# Shaping a minibinder against a DUF6916 protein

A serine ends the target chain, and it lies within the binding site, beside a patch of hydrophobic strand residues and a proline-containing loop. The target is a DUF6916 domain-containing protein from Dyadobacter, possibly a single domain of it. Every structure and outcome described here is computed, and none rests on a binding measurement.

Target sequence: MEAYDLSQITSSDFTPYVQQSLEIHFAENVVVQAVLKGVTELNGYSPLERKSFSVELQTIGDHRAHQQGIYRIVHATGKFLDVFMVPIGPDREGMRYEVLFS

Starting binder, 82 residues: SRYARVRIAIEFTKEAIEAAREEGYEEGEFILRKALENIRRDVAEGLSEDKIIENFLAFLNQQEFLRPLIPEFERFLEENMQ

Structure prediction before any mutation:
């Protein structure tokens, strides 16, 4: 993913990358492989033009619940975005995280 | 006092939640409730006041429609701090 202007990002910036691998940089020396599991648009009344959406990331082989906060996500092409993400629970493969845009 | 800014952030967020509810702004209310949950989670995990406020502001900044609340929160802090 490229470095994006957060004021202009939409769900369509993520949908082409669903099921693709990426890295989450929890710290300079803590880099974990993850998969973009999906993009979900929020349904509900909004006076704004851009619909809110969430992105789910799933780490692979790392079940630690890293604290919520800002982390860099990096696609295999080297494109990146710094996003606030929240751990939402473990599963068989690792830990799931929610990234909310509205 | 200790965590004064965090308590102010909680009150500010509660007021914003109520305003969104009164206006029927369902998405705004939902996202603002997430902001409140984030603060409470950071408090429960023992993060410093500075880190909690940094996370709160980062979350607001990531939400386009909440970003205008940042200067309003800063004014609210100024009015409620000694």
């Amino acid at each position: 993913m490229e470095a994006y202007d957060l004021s202009q990002i939409t769900s369509s910036d993520f949908t082409p990358y669903v099921q693709q691998s990426l890295e989450i940089h929890f710290a300079e020396n803590v880099v974990v492989q993850a998969v973009l599991k999906g993009v979900t648009e929020l349904n509900g009344y909004s006076p704004l033009e851009r619909k809110s959406f969430s992105v789910e990331l799933q780490t692979i082989g790392d079940h630690r619940a890293h604290q919520q906060g800002i982390y860099r996500i990096v696609h295999a092409t080297g494109k990146f975005l710094d996003v606030f993400m929240v751990p939402i629970g473990p599963d068989r493969e690792g830990m799931r995280y929610e990234v909310l845009f509205s | 006092s200790r965590y004064a800014r965090v308590r102010i952030a909680i009150e500010f967020t509660k007021e914003a939640i109520e305003a969104a509810r009164e206006e029927g702004y369902e998405e705004g209310e939902f996202i603002l409730r997430k902001a409140l949950e984030n603060i409470r989670r950071d408090v429960a995990e023992g993060l410093s006041e500075d880190k909690i406020i940094e996370n709160f502001l980062a979350f607001l900044n990531q939400q386009e429609f909440l970003r205008p609340l940042i200067p309003e929160f800063e004014r609210f802090l100024e009015e409620n701090m000694q």

In the starting model, binder helices 2 and 3 cover target Phe84 and Leu100. The turn into helix 4 meets the target's last residue, Ser102, while the beginning of helix 2 lies against the target loop around Tyr45 and Pro47. Each variant is made from the working design, the best one so far, and is compared with it. All changes are in the binder.

## 1. F59N

Phe59, in binder helix 3, rests against target Phe84 and Leu100. With asparagine in its place, computed binding goes down sharply, and the binder can no longer be placed reliably on the target. A small polar amide is probably a poor substitute for an aromatic ring on this hydrophobic patch.

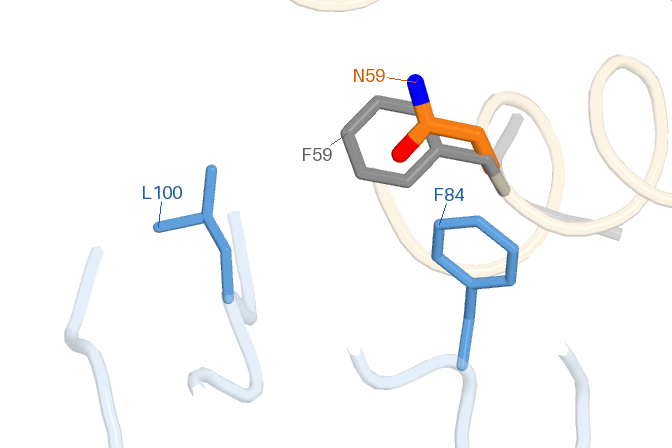
F59N beside target Phe84 and Leu100, with the old side chain in gray, the new one in orange and target residues in blue. The close-ups each come from a single predicted structure, whose polar contacts are dashed; the discussion ignores those that don't recur across predictions.

## 2. E27D/Q63D

Binder Glu27, in helix 2, lies along target Leu42, Gly44 and Ser46, hydrogen bonds to Ser52 and pairs its backbone with that of Tyr45. Binder Gln63, in the loop before helix 4, hydrogen bonds to target Ser102 and to the backbone at Leu100 and Ser102. The variant is expected to be a weaker binder.

It docks differently, with Asp27 forming a salt bridge to target Arg92 and Asp63 touching target Pro90. The shorter side chains may fail to hold the original arrangement, though their effects are not separated here.

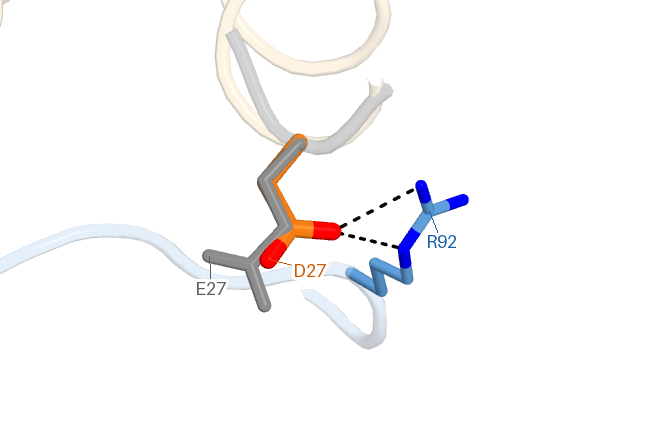
E27D and target Arg92, with the old binder laid onto the new pose.

## 3. F65L

Phe65, in binder helix 4, contacts target Leu48 and Ser102. Computed binding goes up greatly with leucine, and F65L enters the working design.

Leu65 keeps both partners and adds target Pro47. Nearby, binder Gln63 gains contact with target Leu100 and binder Glu64 with target Leu48, although binder Tyr25 and Glu26 give up some contact with the target loop. The smaller hydrophobic side chain probably lets this end of helix 4 settle more snugly.

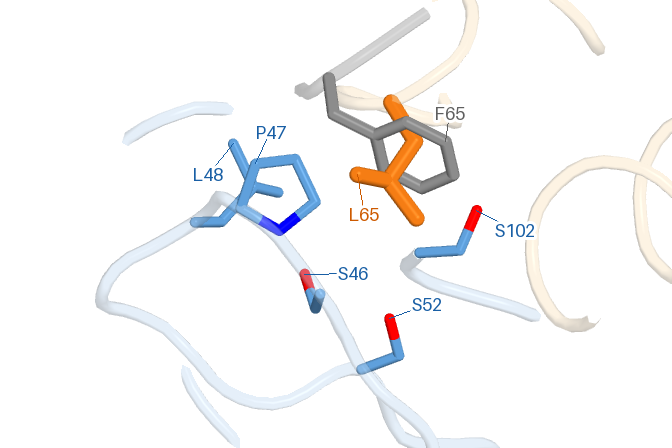
F65L among target Ser46, Pro47, Leu48, Ser52 and Ser102.

## 4. Q63I

Binder Gln63 now leans on target Leu100 as well as hydrogen bonding to its backbone and to target Ser102. Isoleucine sends computed binding far down and leaves no dependable model of the complex. Its side chain cannot form hydrogen bonds, which suggests that hydrophobic contact alone is insufficient here.

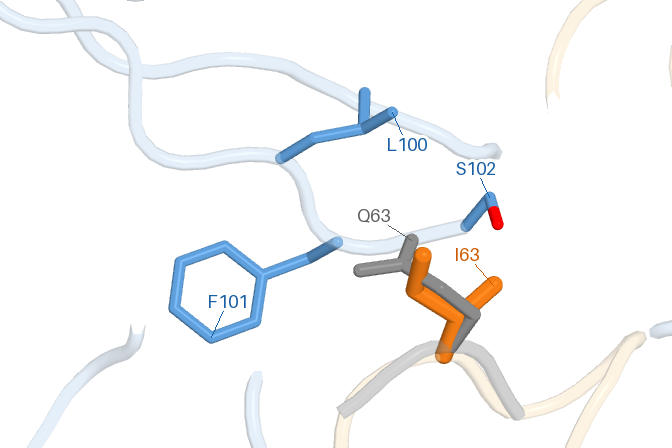
Q63I laid onto the earlier design's pose, near target Leu100, Phe101 and Ser102.

## 5. L47E/L65D

Leu47, in a binder loop, touches target Gln67, while binder Leu65 sits against target Pro47, Leu48 and Ser102. Making both acidic is expected to give a weaker binder.

Glu47 only grazes target Gln67, and Asp65 trades the leucine's contacts for a place near target Glu49. Lost hydrophobic contact and repulsion between like charges are plausible causes, although the change at position 47 may contribute.

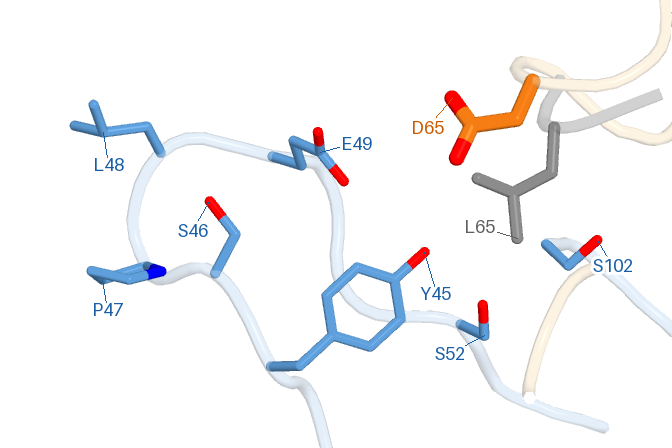
L65D with target residues including Pro47, Leu48, Glu49 and Ser102.

## 6. N55D

Asn55, in binder helix 3, lies against target Phe84. When it becomes aspartate, computed binding goes down steeply, and no trustworthy docking emerges. The two side chains are similar in shape, so the added charge may be unfavorable in this particular setting, but there are no modelled contacts to confirm it.

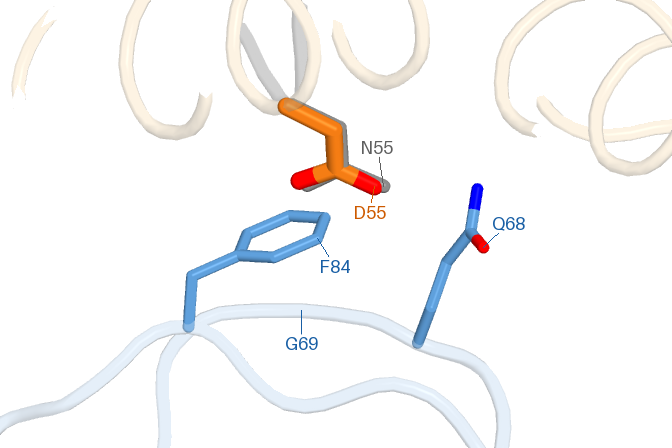
N55D laid onto the earlier design's pose, near target Gln68, Gly69 and Phe84.

## 7. Y25D

Tyr25, in the binder loop before helix 2, touches target Tyr45 and Pro47. Computed binding is essentially unchanged with aspartate, and the working design keeps tyrosine. Asp25 finds no lasting partner on the target, so the ring's contacts appear to contribute little.

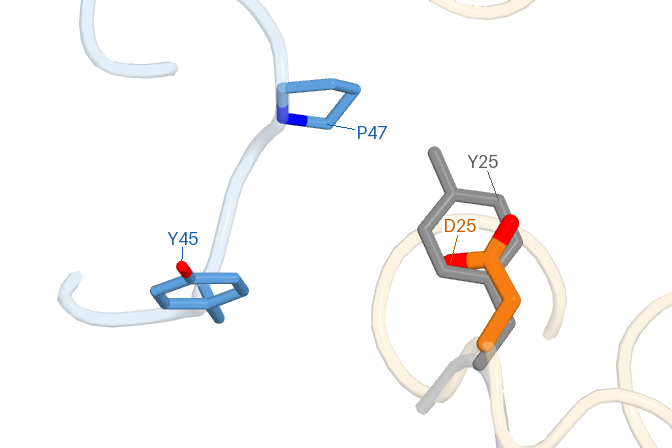
Y25D beside target Tyr45 and Pro47.

## 8. N38F/D42P

Asn38 and Asp42, in binder helix 2, both touch and hydrogen bond to target Gln68. This variant is expected to be a much weaker binder.

Phe38 keeps the backbone hydrogen bond and reaches target Phe84 and Val86, whereas Pro42 touches target Gln68 without bonding to it. Binder Lys34 loses its salt bridge to target Glu98 and its contact with target Leu100, and binder Gln63 loses a hydrogen bond to target Ser102. Proline lacks the backbone NH that a helix uses and may distort helix 2, but neither change is tested alone.

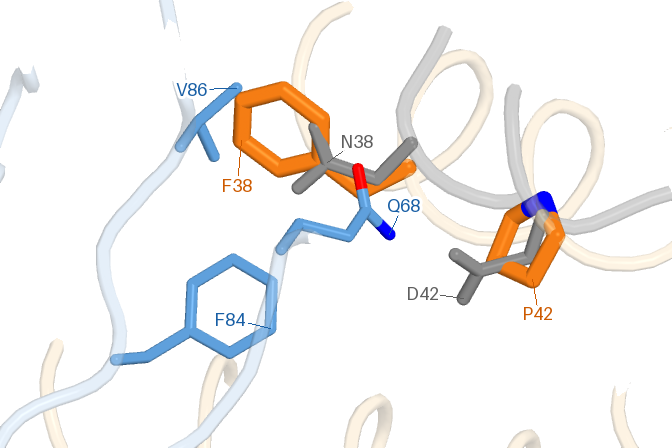
N38F/D42P with target Gln68, Phe84 and Val86.

## 9. F59V

In the working design, binder Phe59 contacts target Phe84. With valine, computed binding goes down. The binder adopts another pose, in which Val59 meets target Ile70. Taken with F59N, this suggests that the position needs size and reach as well as hydrophobic character.

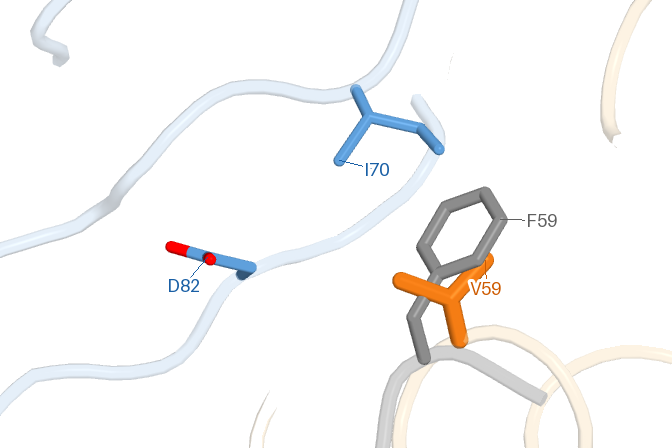
F59V with target Ile70 and Asp82, the old binder laid onto the new pose.

## 10. E27D

Binder Glu27 rests on target Tyr45 and hydrogen bonds to target Ser52. Shortening it to aspartate leaves computed binding about level, and the change is not carried forward.

Asp27 keeps those interactions and adds others with target Leu42 and Gly44 through Ser46, while binder Gln63 loses its packing against target Leu100. Added contacts thus need not improve predicted binding. The result also casts suspicion on Q63D in variant 2, although that variant still had Phe65.

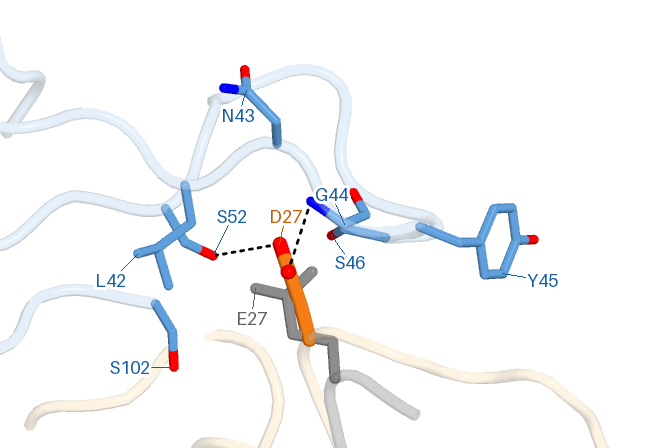
E27D among target residues including Leu42, Gly44, Tyr45, Ser46 and Ser52.

## 11. I31L

Ile31, in binder helix 2, contacts target Leu100 and Ser102. Its isomer leucine is expected to make a weaker binder.

Leu31 retains only target Ser102. Binder Tyr25 also leaves target Pro47, and binder Gln63 loses a hydrogen bond to target Ser102. Because the side chains match in size, the position of the branch probably determines the fit.

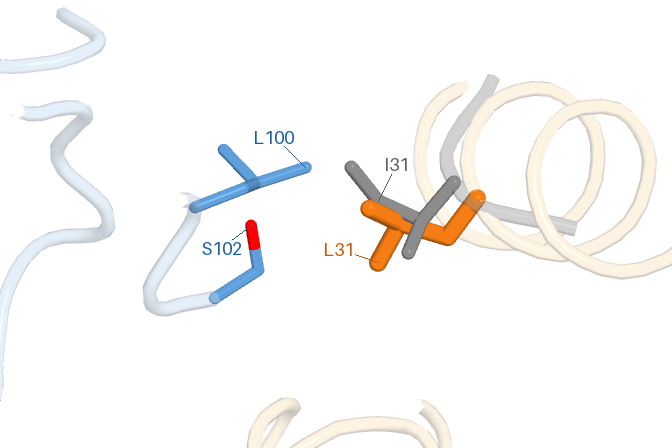
I31L against target Leu100 and Ser102.

## 12. E27Q

This change puts a neutral amide in place of the acid of binder Glu27, which contacts target Tyr45 and Ser52. Computed binding goes down. Gln27 still hydrogen bonds to target Ser52 but no longer rests on target Tyr45. Since aspartate is tolerated, the carboxylate seems to matter more than the length of the side chain.

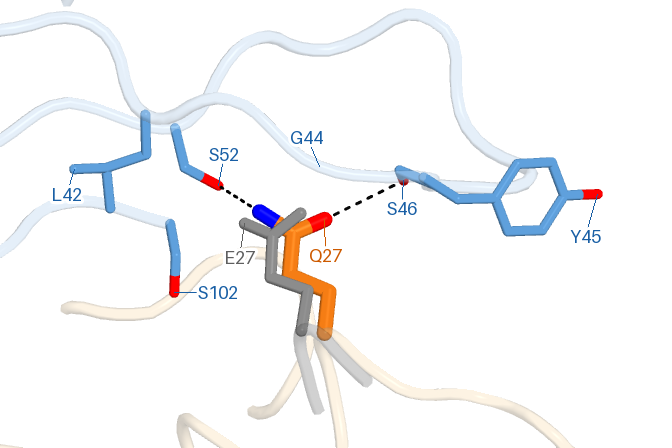
E27Q with target residues including Gly44, Tyr45, Ser46 and Ser52.

## 13. Q63N/E64P

Binder Gln63 hydrogen bonds to target Leu100 and Ser102. Its neighbor Glu64, in helix 4, touches target Leu48, forms a salt bridge with target Arg50 and pairs backbones with target Ser102. Changing both takes computed binding down by a large margin.

The binder's placement becomes uncertain. Asparagine may be too short to reach the glutamine's partners, and proline removes both a charge and a backbone hydrogen bond donor. Either could account for the loss.

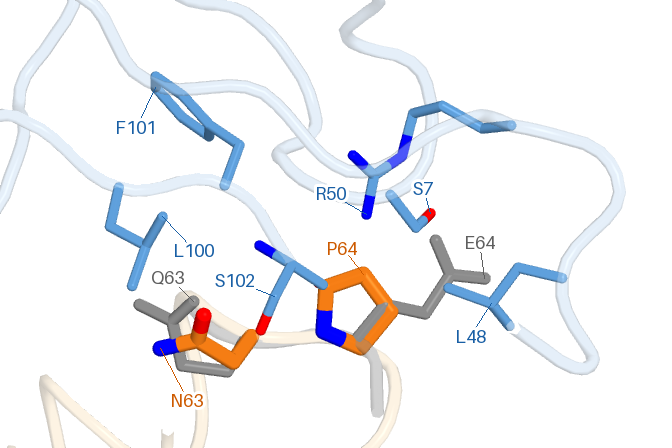
Q63N/E64P laid onto the earlier design's pose, near target Leu48, Arg50, Leu100 and Ser102.

## 14. L47V/N55D

Binder Leu47 contacts target Gln67, and binder Asn55 contacts target Phe84. The variant is expected to be a stronger binder, so both changes join F65L in the working design.

Val47 scarcely reaches target Gln67, while Asp55 stays against target Phe84. Binder Lys51 gains a hydrogen bond to the backbone of target Gln68, and binder Phe59 regains target Leu100, though binder Asn38 loses its packing against target Gln68.

N55D alone is strongly unfavorable on the same background in variant 6, so its effect depends on position 47. The smaller valine may allow a shift that accommodates aspartate, but the contacts do not establish this, and the effect of L47V alone is unknown.

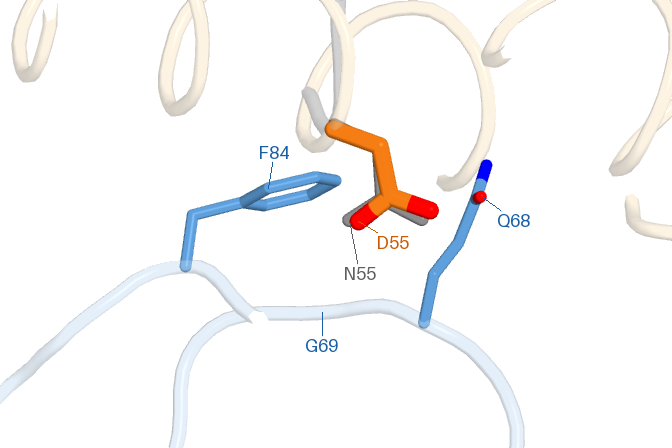
N55D beside target Gln68, Gly69 and Phe84.

## 15. Y25I/L65P

Binder Tyr25 touches target Pro47. Binder Leu65 contacts target Pro47, Leu48 and Ser102, and now shares a backbone hydrogen bond with that serine. Replacing both is expected to give a far weaker binder.

Ile25 has no stable partner, and Pro65 lies against target Arg50 and Ser102 without the backbone bond. The salt bridge from binder Lys34 to target Glu98 also disappears. Given the tolerance for Y25D, proline is the likelier cause, though it is not isolated here.

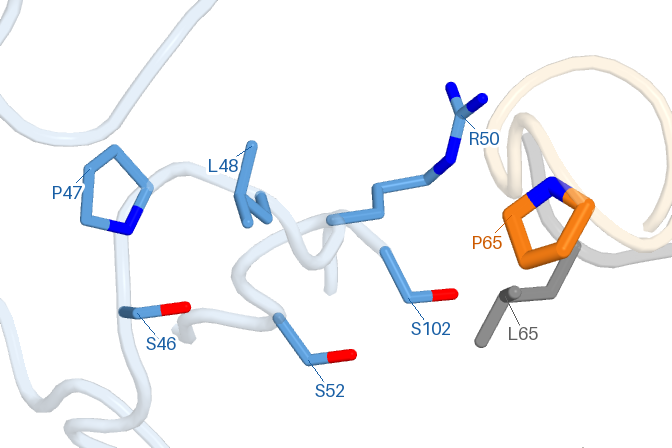
L65P with target residues including Pro47, Leu48, Arg50 and Ser102.

## 16. Q63H

Binder Gln63 fits against target Leu100 and Ser102 and hydrogen bonds to both. With histidine, computed binding goes down heavily, and the model settles on no convincing pose. Histidine can form hydrogen bonds, but its rigid ring probably cannot place them as glutamine's flexible amide does.

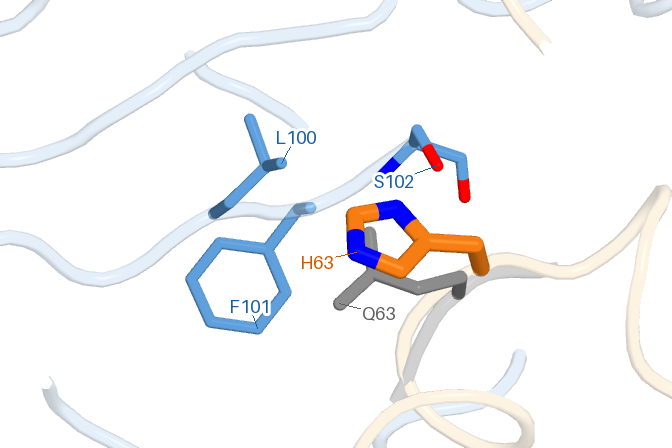
Q63H laid onto the earlier design's pose, beside target Leu100, Phe101 and Ser102.

## 17. Y25D/F30Y

Binder Tyr25 rests on target Pro47, while Phe30, in binder helix 2, has no persistent target contact in the working design. Computed binding stays about the same, and neither change is kept.

Neither new residue engages the target steadily, which fits a peripheral role for both positions. Binder Lys34 loses its salt bridge to target Glu98, apparently at little cost.

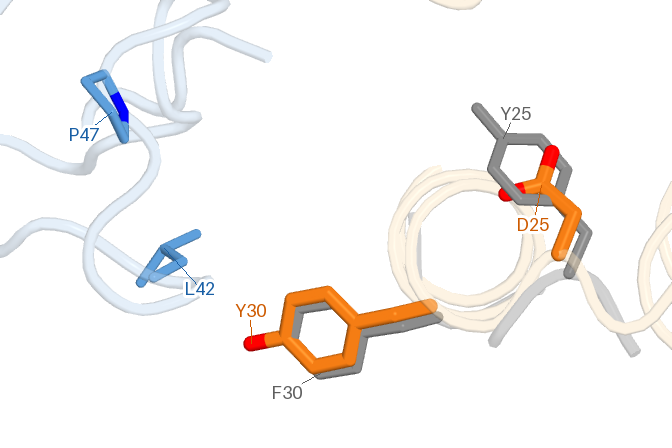
Y25D/F30Y with target Leu42 and Pro47.

## 18. E27V

Binder Glu27 still touches target Tyr45 and hydrogen bonds to target Ser52. The valine variant is expected to be a much weaker binder.

Val27 contacts target Leu100 instead. Farther away, binder Arg41 loses its packing against target Gln68, and binder Lys51 its hydrogen bond to that residue's backbone. Removing the polar anchor at the target loop probably lets the binder shift, disturbing distant contacts.

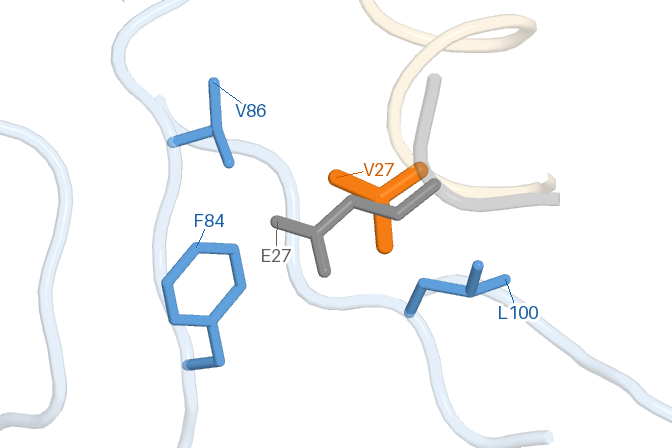
E27V with target Phe84, Val86 and Leu100, the old binder laid onto the new pose.

## What the target asks of a binder

The best design overall is variant 14, which carries L47V/N55D/F65L and is expected to be a far stronger binder than the starting design.

Final sequence: SRYARVRIAIEFTKEAIEAAREEGYEEGEFILRKALENIRRDVAEGVSEDKIIEDFLAFLNQQELLRPLIPEFERFLEENMQ

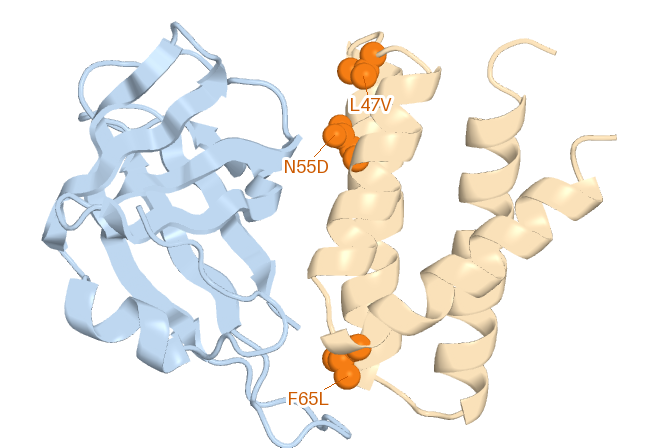
The final complex, with the target in pale blue, the binder in pale orange and the side chains of L47V/N55D/F65L as orange spheres.

The predictions favor hydrophobic side chains of particular shapes. Binder Phe59 supplies a large ring over target Phe84 and Leu100, and binder Ile31 reaches target Leu100 where leucine does not. Against target Pro47 and Leu48, leucine at binder position 65 does much better than phenylalanine.

They also favor precisely placed polar groups. Binder Gln63 hydrogen bonds to the end of the target chain, and every variant that replaces it lowers computed binding. Binder position 27 prefers an acid, glutamate or aspartate, near target Ser52. Binder Gln62 bonds to the target's strand backbone, Glu64 pairs with target Arg50, and binder Asn38, Arg41, Asp42 and Lys51 surround target Gln68, although none of these is changed alone. Aspartate at binder position 55 is favored with Val47 and strongly disfavored with Leu47.

Binder positions 25 and 30 appear more forgiving. The predictions argue against smaller residues at 59, neutral ones at 27 and substitutes for Gln63. Less certainly, because the evidence comes from paired changes, they also argue against an acid at 65 near target Glu49 and against proline in the helices that meet the target.